Interviewer: How does a small binder grip a surface that mixes exposed hydrophobic side chains with polar groups and both kinds of charge? The site is on a C-type lectin domain-containing protein from Portuninae.

The target sequence is MTGFGLLSFLGTLAMVVATDVNSSNTECHSPFTEVAGRCLHIEVATTGSWHNMRKLCQDLGGDLVNLSDLQFYGDLILYIKSLHLPNVHLWIGATDEAMEGIWMWTDGTPVRMGTPYWANYKDNVQMPAGGENQNCAMLDINMHYYFNDYGCSSPDISPICEKYHEKL

The starting 70-residue minibinder is MSEEKKELLEAIEEYLETGGSEEAEKKVFEKRRKIKIDDLSDEEIDEYAKSLSKFYKEHEKRKEKEEEEE

Designer: It must cover the greasy patches while giving polar groups partners. The binder sets its third helix against the target helix bearing K55, L56, D59 and L60, and a loop beside target T46 through S49. All structures here are modelled, and every effect on binding is a prediction.

Interviewer: Starting with the binder edits F29Y+I37L, is the prediction a help or a hindrance?

Designer: A large hindrance. I37 rests against target T46 and M53, while F29 has no steady partner. The variant has no reliable placement; leucine's different branching may fit poorly, but either edit could be responsible.

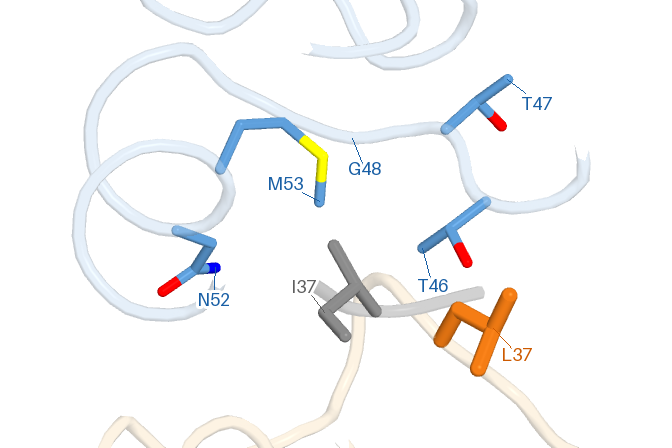
I37L on the earlier pose near target T46 and M53, with the old side chain gray, the new orange and target residues blue. Each close-up shows one of several predicted models, with close polar atoms joined by dashes; the description keeps to bonds found in a majority of the models.

Interviewer: Is predicted binding enhanced by Y56H+K57V?

Designer: No, diminished, and the pose becomes uncertain. Y56 covers target P31 and H41 and hydrogen-bonds to E43, which shorter histidine may not reach. K57 bonds to target S30 through backbone, which valine could disturb.

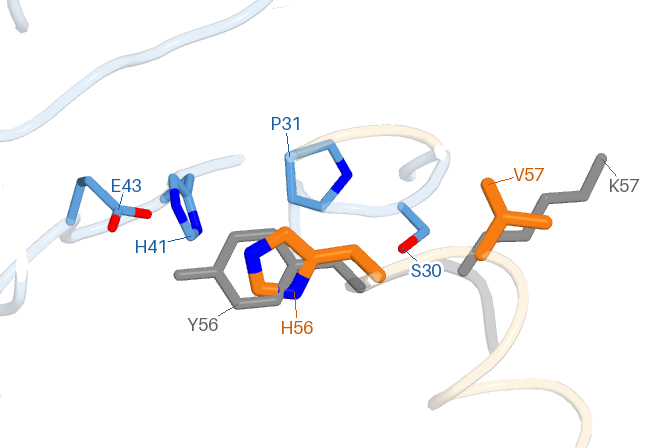
Y56H+K57V near target S30, P31, H41 and E43.

Interviewer: Is D46K+S53I expected to bind worse than the start?

Designer: No, much better, so both edits stay. D46 pairs with target K55 but sits near D59, a like charge. Lysine removes that repulsion, lying against D59 with a backbone hydrogen bond. I53 leans on target L60, which serine only grazes. Binder I45 and A49 also gain target L56 and L60, and binder E60 bonds to target S30. Either edit may drive the gain.

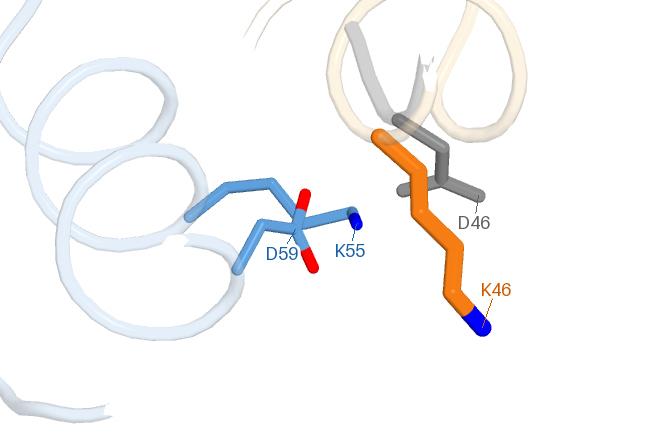
D46K beside target K55 and D59.

Interviewer: What is the computed verdict on I53G+K57R?

Designer: A large hindrance against the new best design so far. Glycine gives up the contact with target L60 and tends to loosen helices. R57 keeps the backbone bond to target S30, so I suspect the glycine.

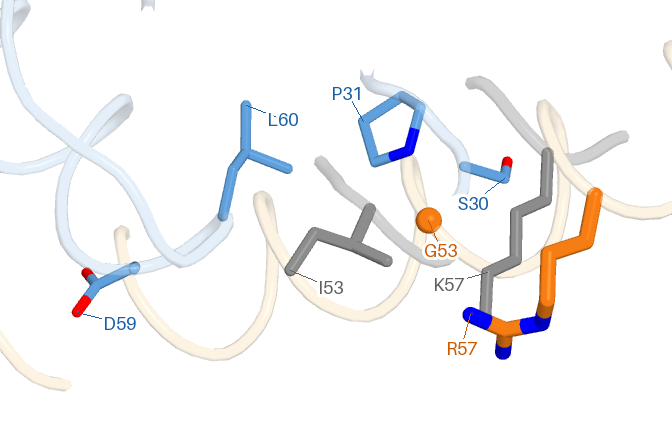
I53G+K57R near target S30 and L60.

Interviewer: Does R32H+D38Y enhance modelled binding?

Designer: No, it falls sharply, with no dependable pose. R32 now forms a salt bridge with target E43. D38 sits against target G48 and hydrogen-bonds to S49 and N52, an arrangement a bulky ring probably cannot copy.

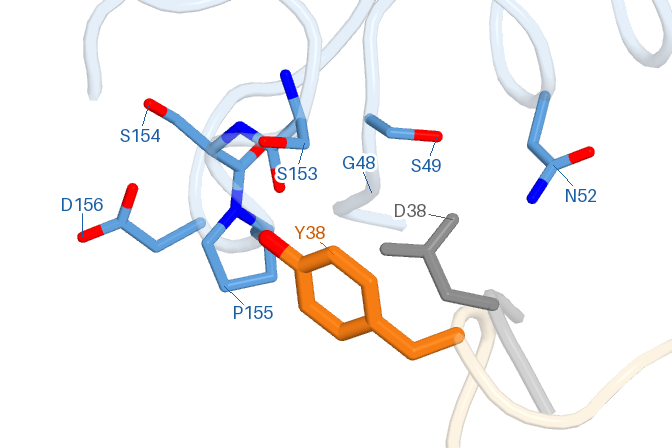
D38Y on the earlier pose near target G48, S49 and N52.

Interviewer: Is L52Y+E60N predicted to be worse?

Designer: Yes, far worse, and its placement is unresolved. L52 brushes target E43, T46, L56 and L60, where tyrosine may be too large. Shortening binder E60 could also cost its bond to target S30.

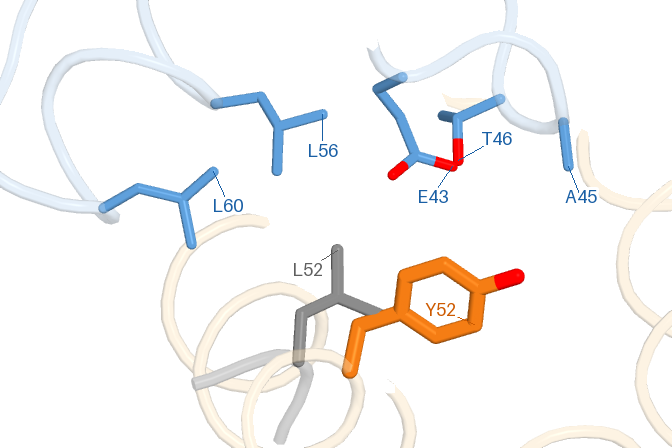
L52Y among target E43, T46, L56 and L60.

Interviewer: Should R32Q+I45A help or hinder?

Designer: Hinder greatly; no credible pose emerges. Glutamine lacks the charge that pairs with target E43, and alanine probably cannot replace I45's coverage of target N52, K55 and L56.

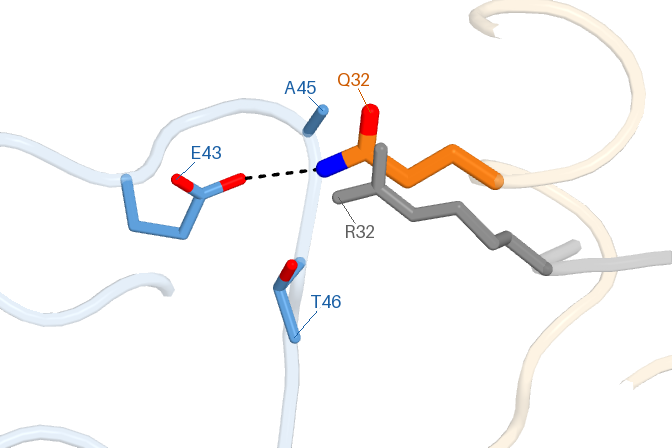
R32Q near target E43, A45 and T46.

Interviewer: Is binding expected to improve with D42V+L52A?

Designer: No, it drops steeply, without a trustworthy pose. D42 lies against target K55, where valine offers no complementary charge. L52's contacts are light, but it may fill space that alanine leaves empty.

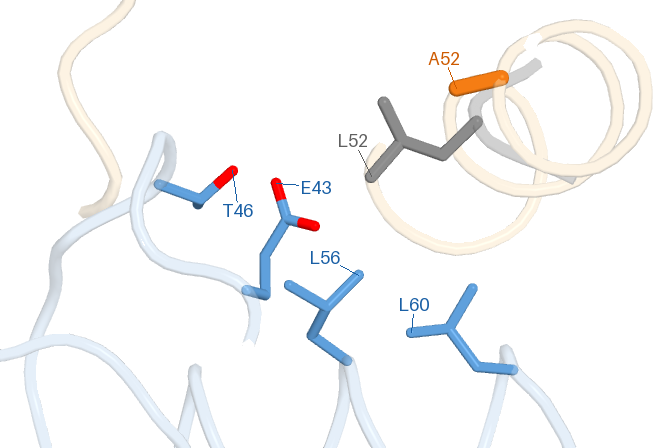
L52A on the earlier pose near target E43, T46, L56 and L60.

Interviewer: Does F29Y+R32N model worse than the best design so far?

Designer: Yes, far worse, and the binder shifts. Y29 loses phenylalanine's faint contact with target A45. N32 only skims target E43, A45 and T46, with no salt bridge. Their separate effects are unknown.

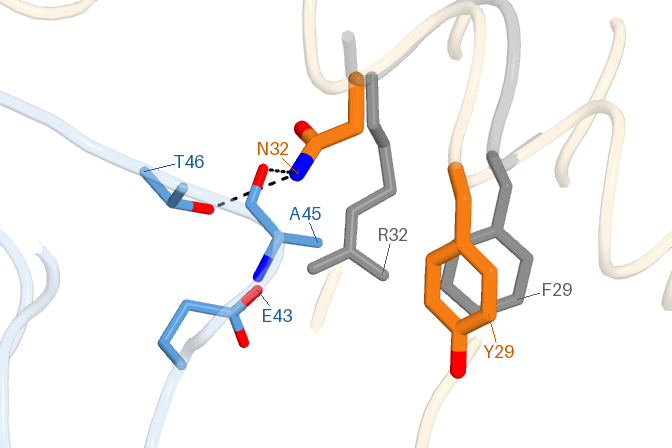
F29Y+R32N near target E43, A45 and T46.

Interviewer: How do the predictions judge Y48R+E60D?

Designer: As a large hindrance, leaving the pose in doubt. Y48 hydrogen-bonds to target T46 and covers L56, a job flexible, charged arginine may do poorly. Aspartate may also fall short of target S30.

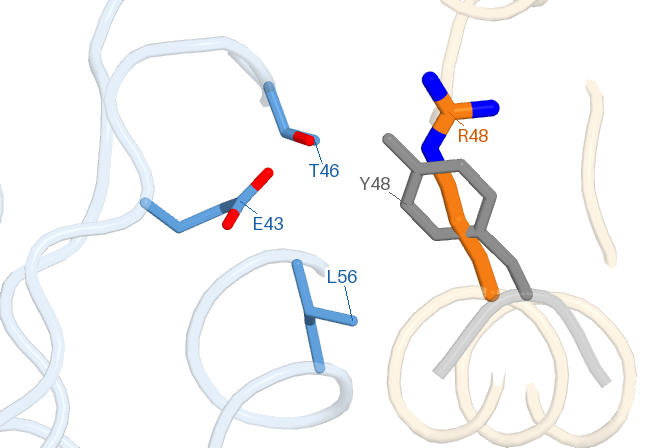
Y48R on the earlier pose near target E43, T46 and L56.

Interviewer: Does I45F+Y56D strengthen computed binding?

Designer: No, it weakens greatly, with no settled placement. Phenylalanine may crowd I45's seat among target N52, K55 and L56. Aspartate replaces Y56's ring with a negative charge near target E43, probably inviting repulsion.

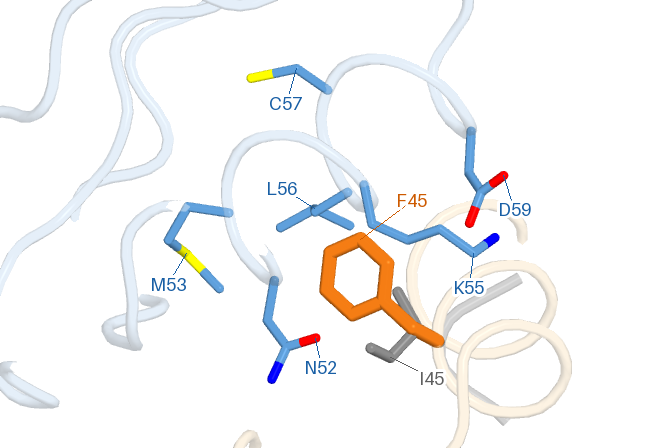
I45F on the earlier pose near target N52, K55 and L56.

Interviewer: Is R32M+E67A worse in the predictions?

Designer: No, far better, and both edits carry forward. M32 trades the salt bridge with target E43 for contact with A45, and binder L52 settles against E43. Position 67 has no steady contact either way. A long nonpolar chain may suit this spot better than the polar histidine, glutamine and asparagine, though none of these edits appears alone.

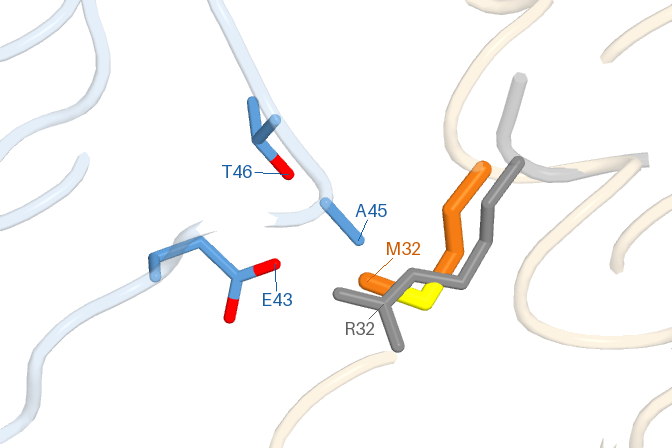
R32M near target E43, A45 and T46.

Interviewer: Would I37V+K57R be a predicted help or hindrance?

Designer: Neither, really, so it is not kept. Valine holds target M53 but loses T46 and N52, and R57 preserves the backbone bond to target S30. Keeping isoleucine's branching near the backbone may be enough at 37.

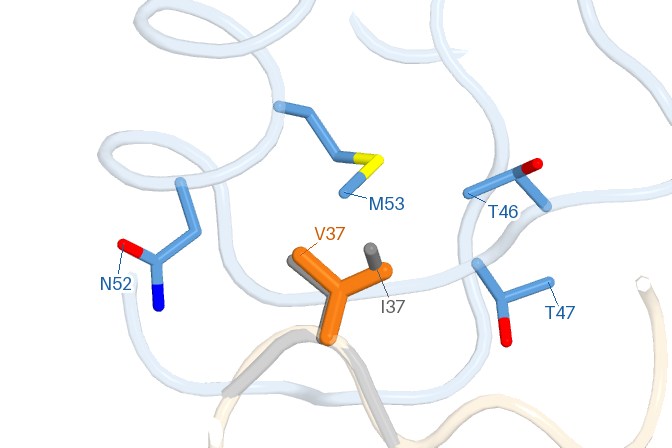
I37V near target T46, N52 and M53.

Interviewer: Is modelled binding enhanced by D42E+A49L?

Designer: No, greatly diminished. D42 contacts target K55, including a backbone bond, and A49 nestles against target D59 and L60. The variant sits differently, with E42 on target L78 and L49 on L70 and G74. Leucine may be too big for the original seat.

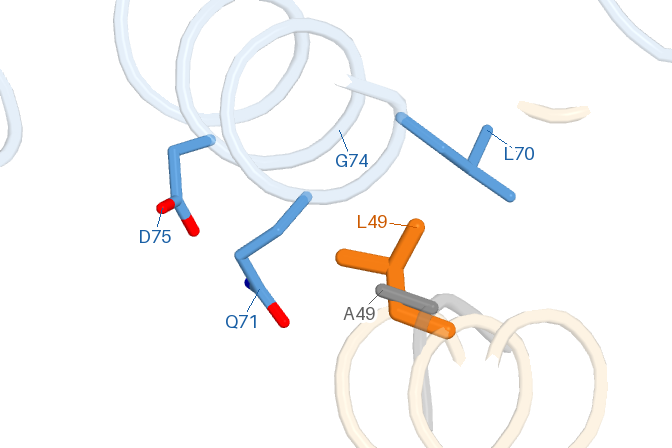
A49L near target L70 and G74, with the old binder laid onto the new pose.

Interviewer: Is A24G+E70Q expected to be worse?

Designer: No, about equivalent, and it is not adopted. Neither position steadily touches the target before or after, which may explain the indifference.

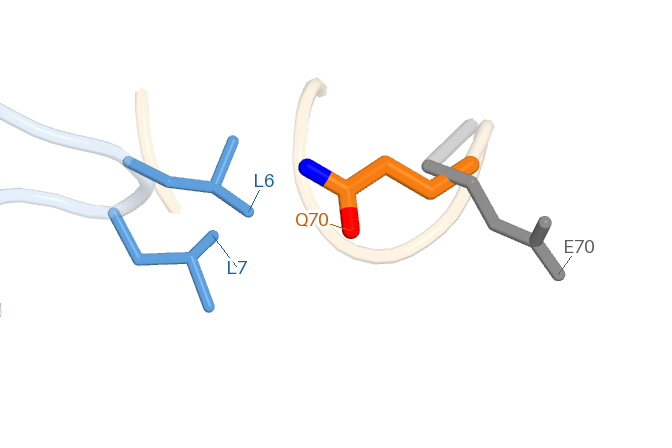
E70Q with target L6 and L7, the old binder laid onto the new pose.

Interviewer: What is the predicted verdict on K57R+E70Q?

Designer: Little change, so the best design so far stands. Position 70 remains without a partner, and the bond from 57 to target S30 survives, as suits a backbone interaction. That tolerance points further to glycine as the problem in the I53G+K57R step.

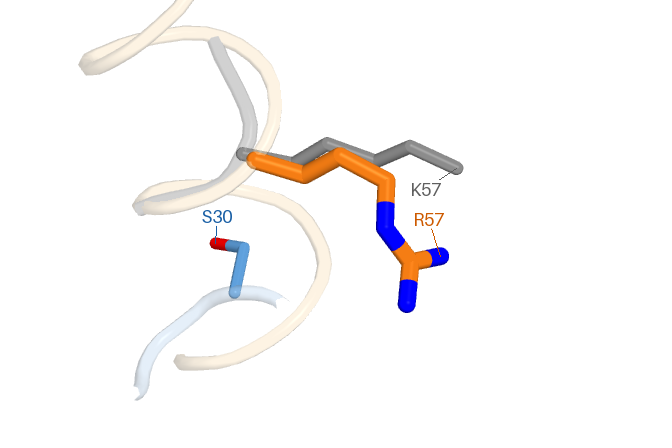
K57R beside target S30.

Interviewer: Does I45Y+K46R enhance predicted binding?

Designer: No, it is much diminished, with no convincing pose. Arginine keeps K46's positive charge beside target D59, so I suspect the ring at I45's seat on target N52, K55 and L56. That fits the phenylalanine variant, without proving it.

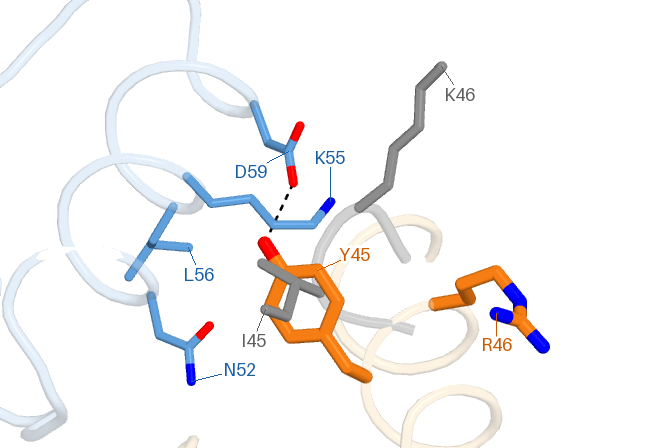
I45Y+K46R near target N52, K55, L56 and D59.

Interviewer: Which design comes out best overall?

Designer: The one carrying R32M+D46K+S53I+E67A, predicted to bind far better than the start, with a confidently modelled interface.

Its sequence is MSEEKKELLEAIEEYLETGGSEEAEKKVFEKMRKIKIDDLSDEEIKEYAKSLIKFYKEHEKRKEKEAEEE

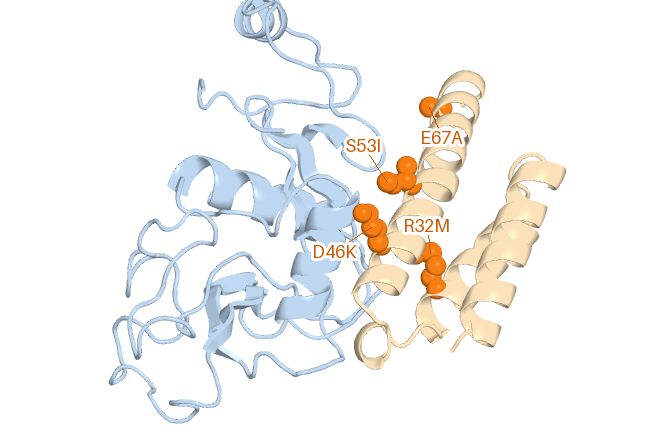
The final complex, with the target pale blue, the binder pale orange and changed side chains as orange spheres.

Interviewer: What does this target want from a binder?

Designer: The predictions favor closely sized nonpolar side chains along the target helix: I45 on L56, and small A49 with I53 on L60. They favor lysine over aspartate at binder 46, facing target D59, and methionine at 32 against target A45. Binder 37 takes isoleucine or valine against target M53, and L52 suits the space by target E43.

Hydrogen bonds complete the grip: binder D38 to target S49 and N52, D42 to K55, Y48 to T46, Y56 to E43, and E60 to S30. Binder 57 accepts lysine or arginine.

The predictions discourage rings at binder 38, 45 and 52, bulk at 49, trimming 45, 52 or 53, and replacing either interface tyrosine. Because the edits come in pairs, each of those warnings remains an inference.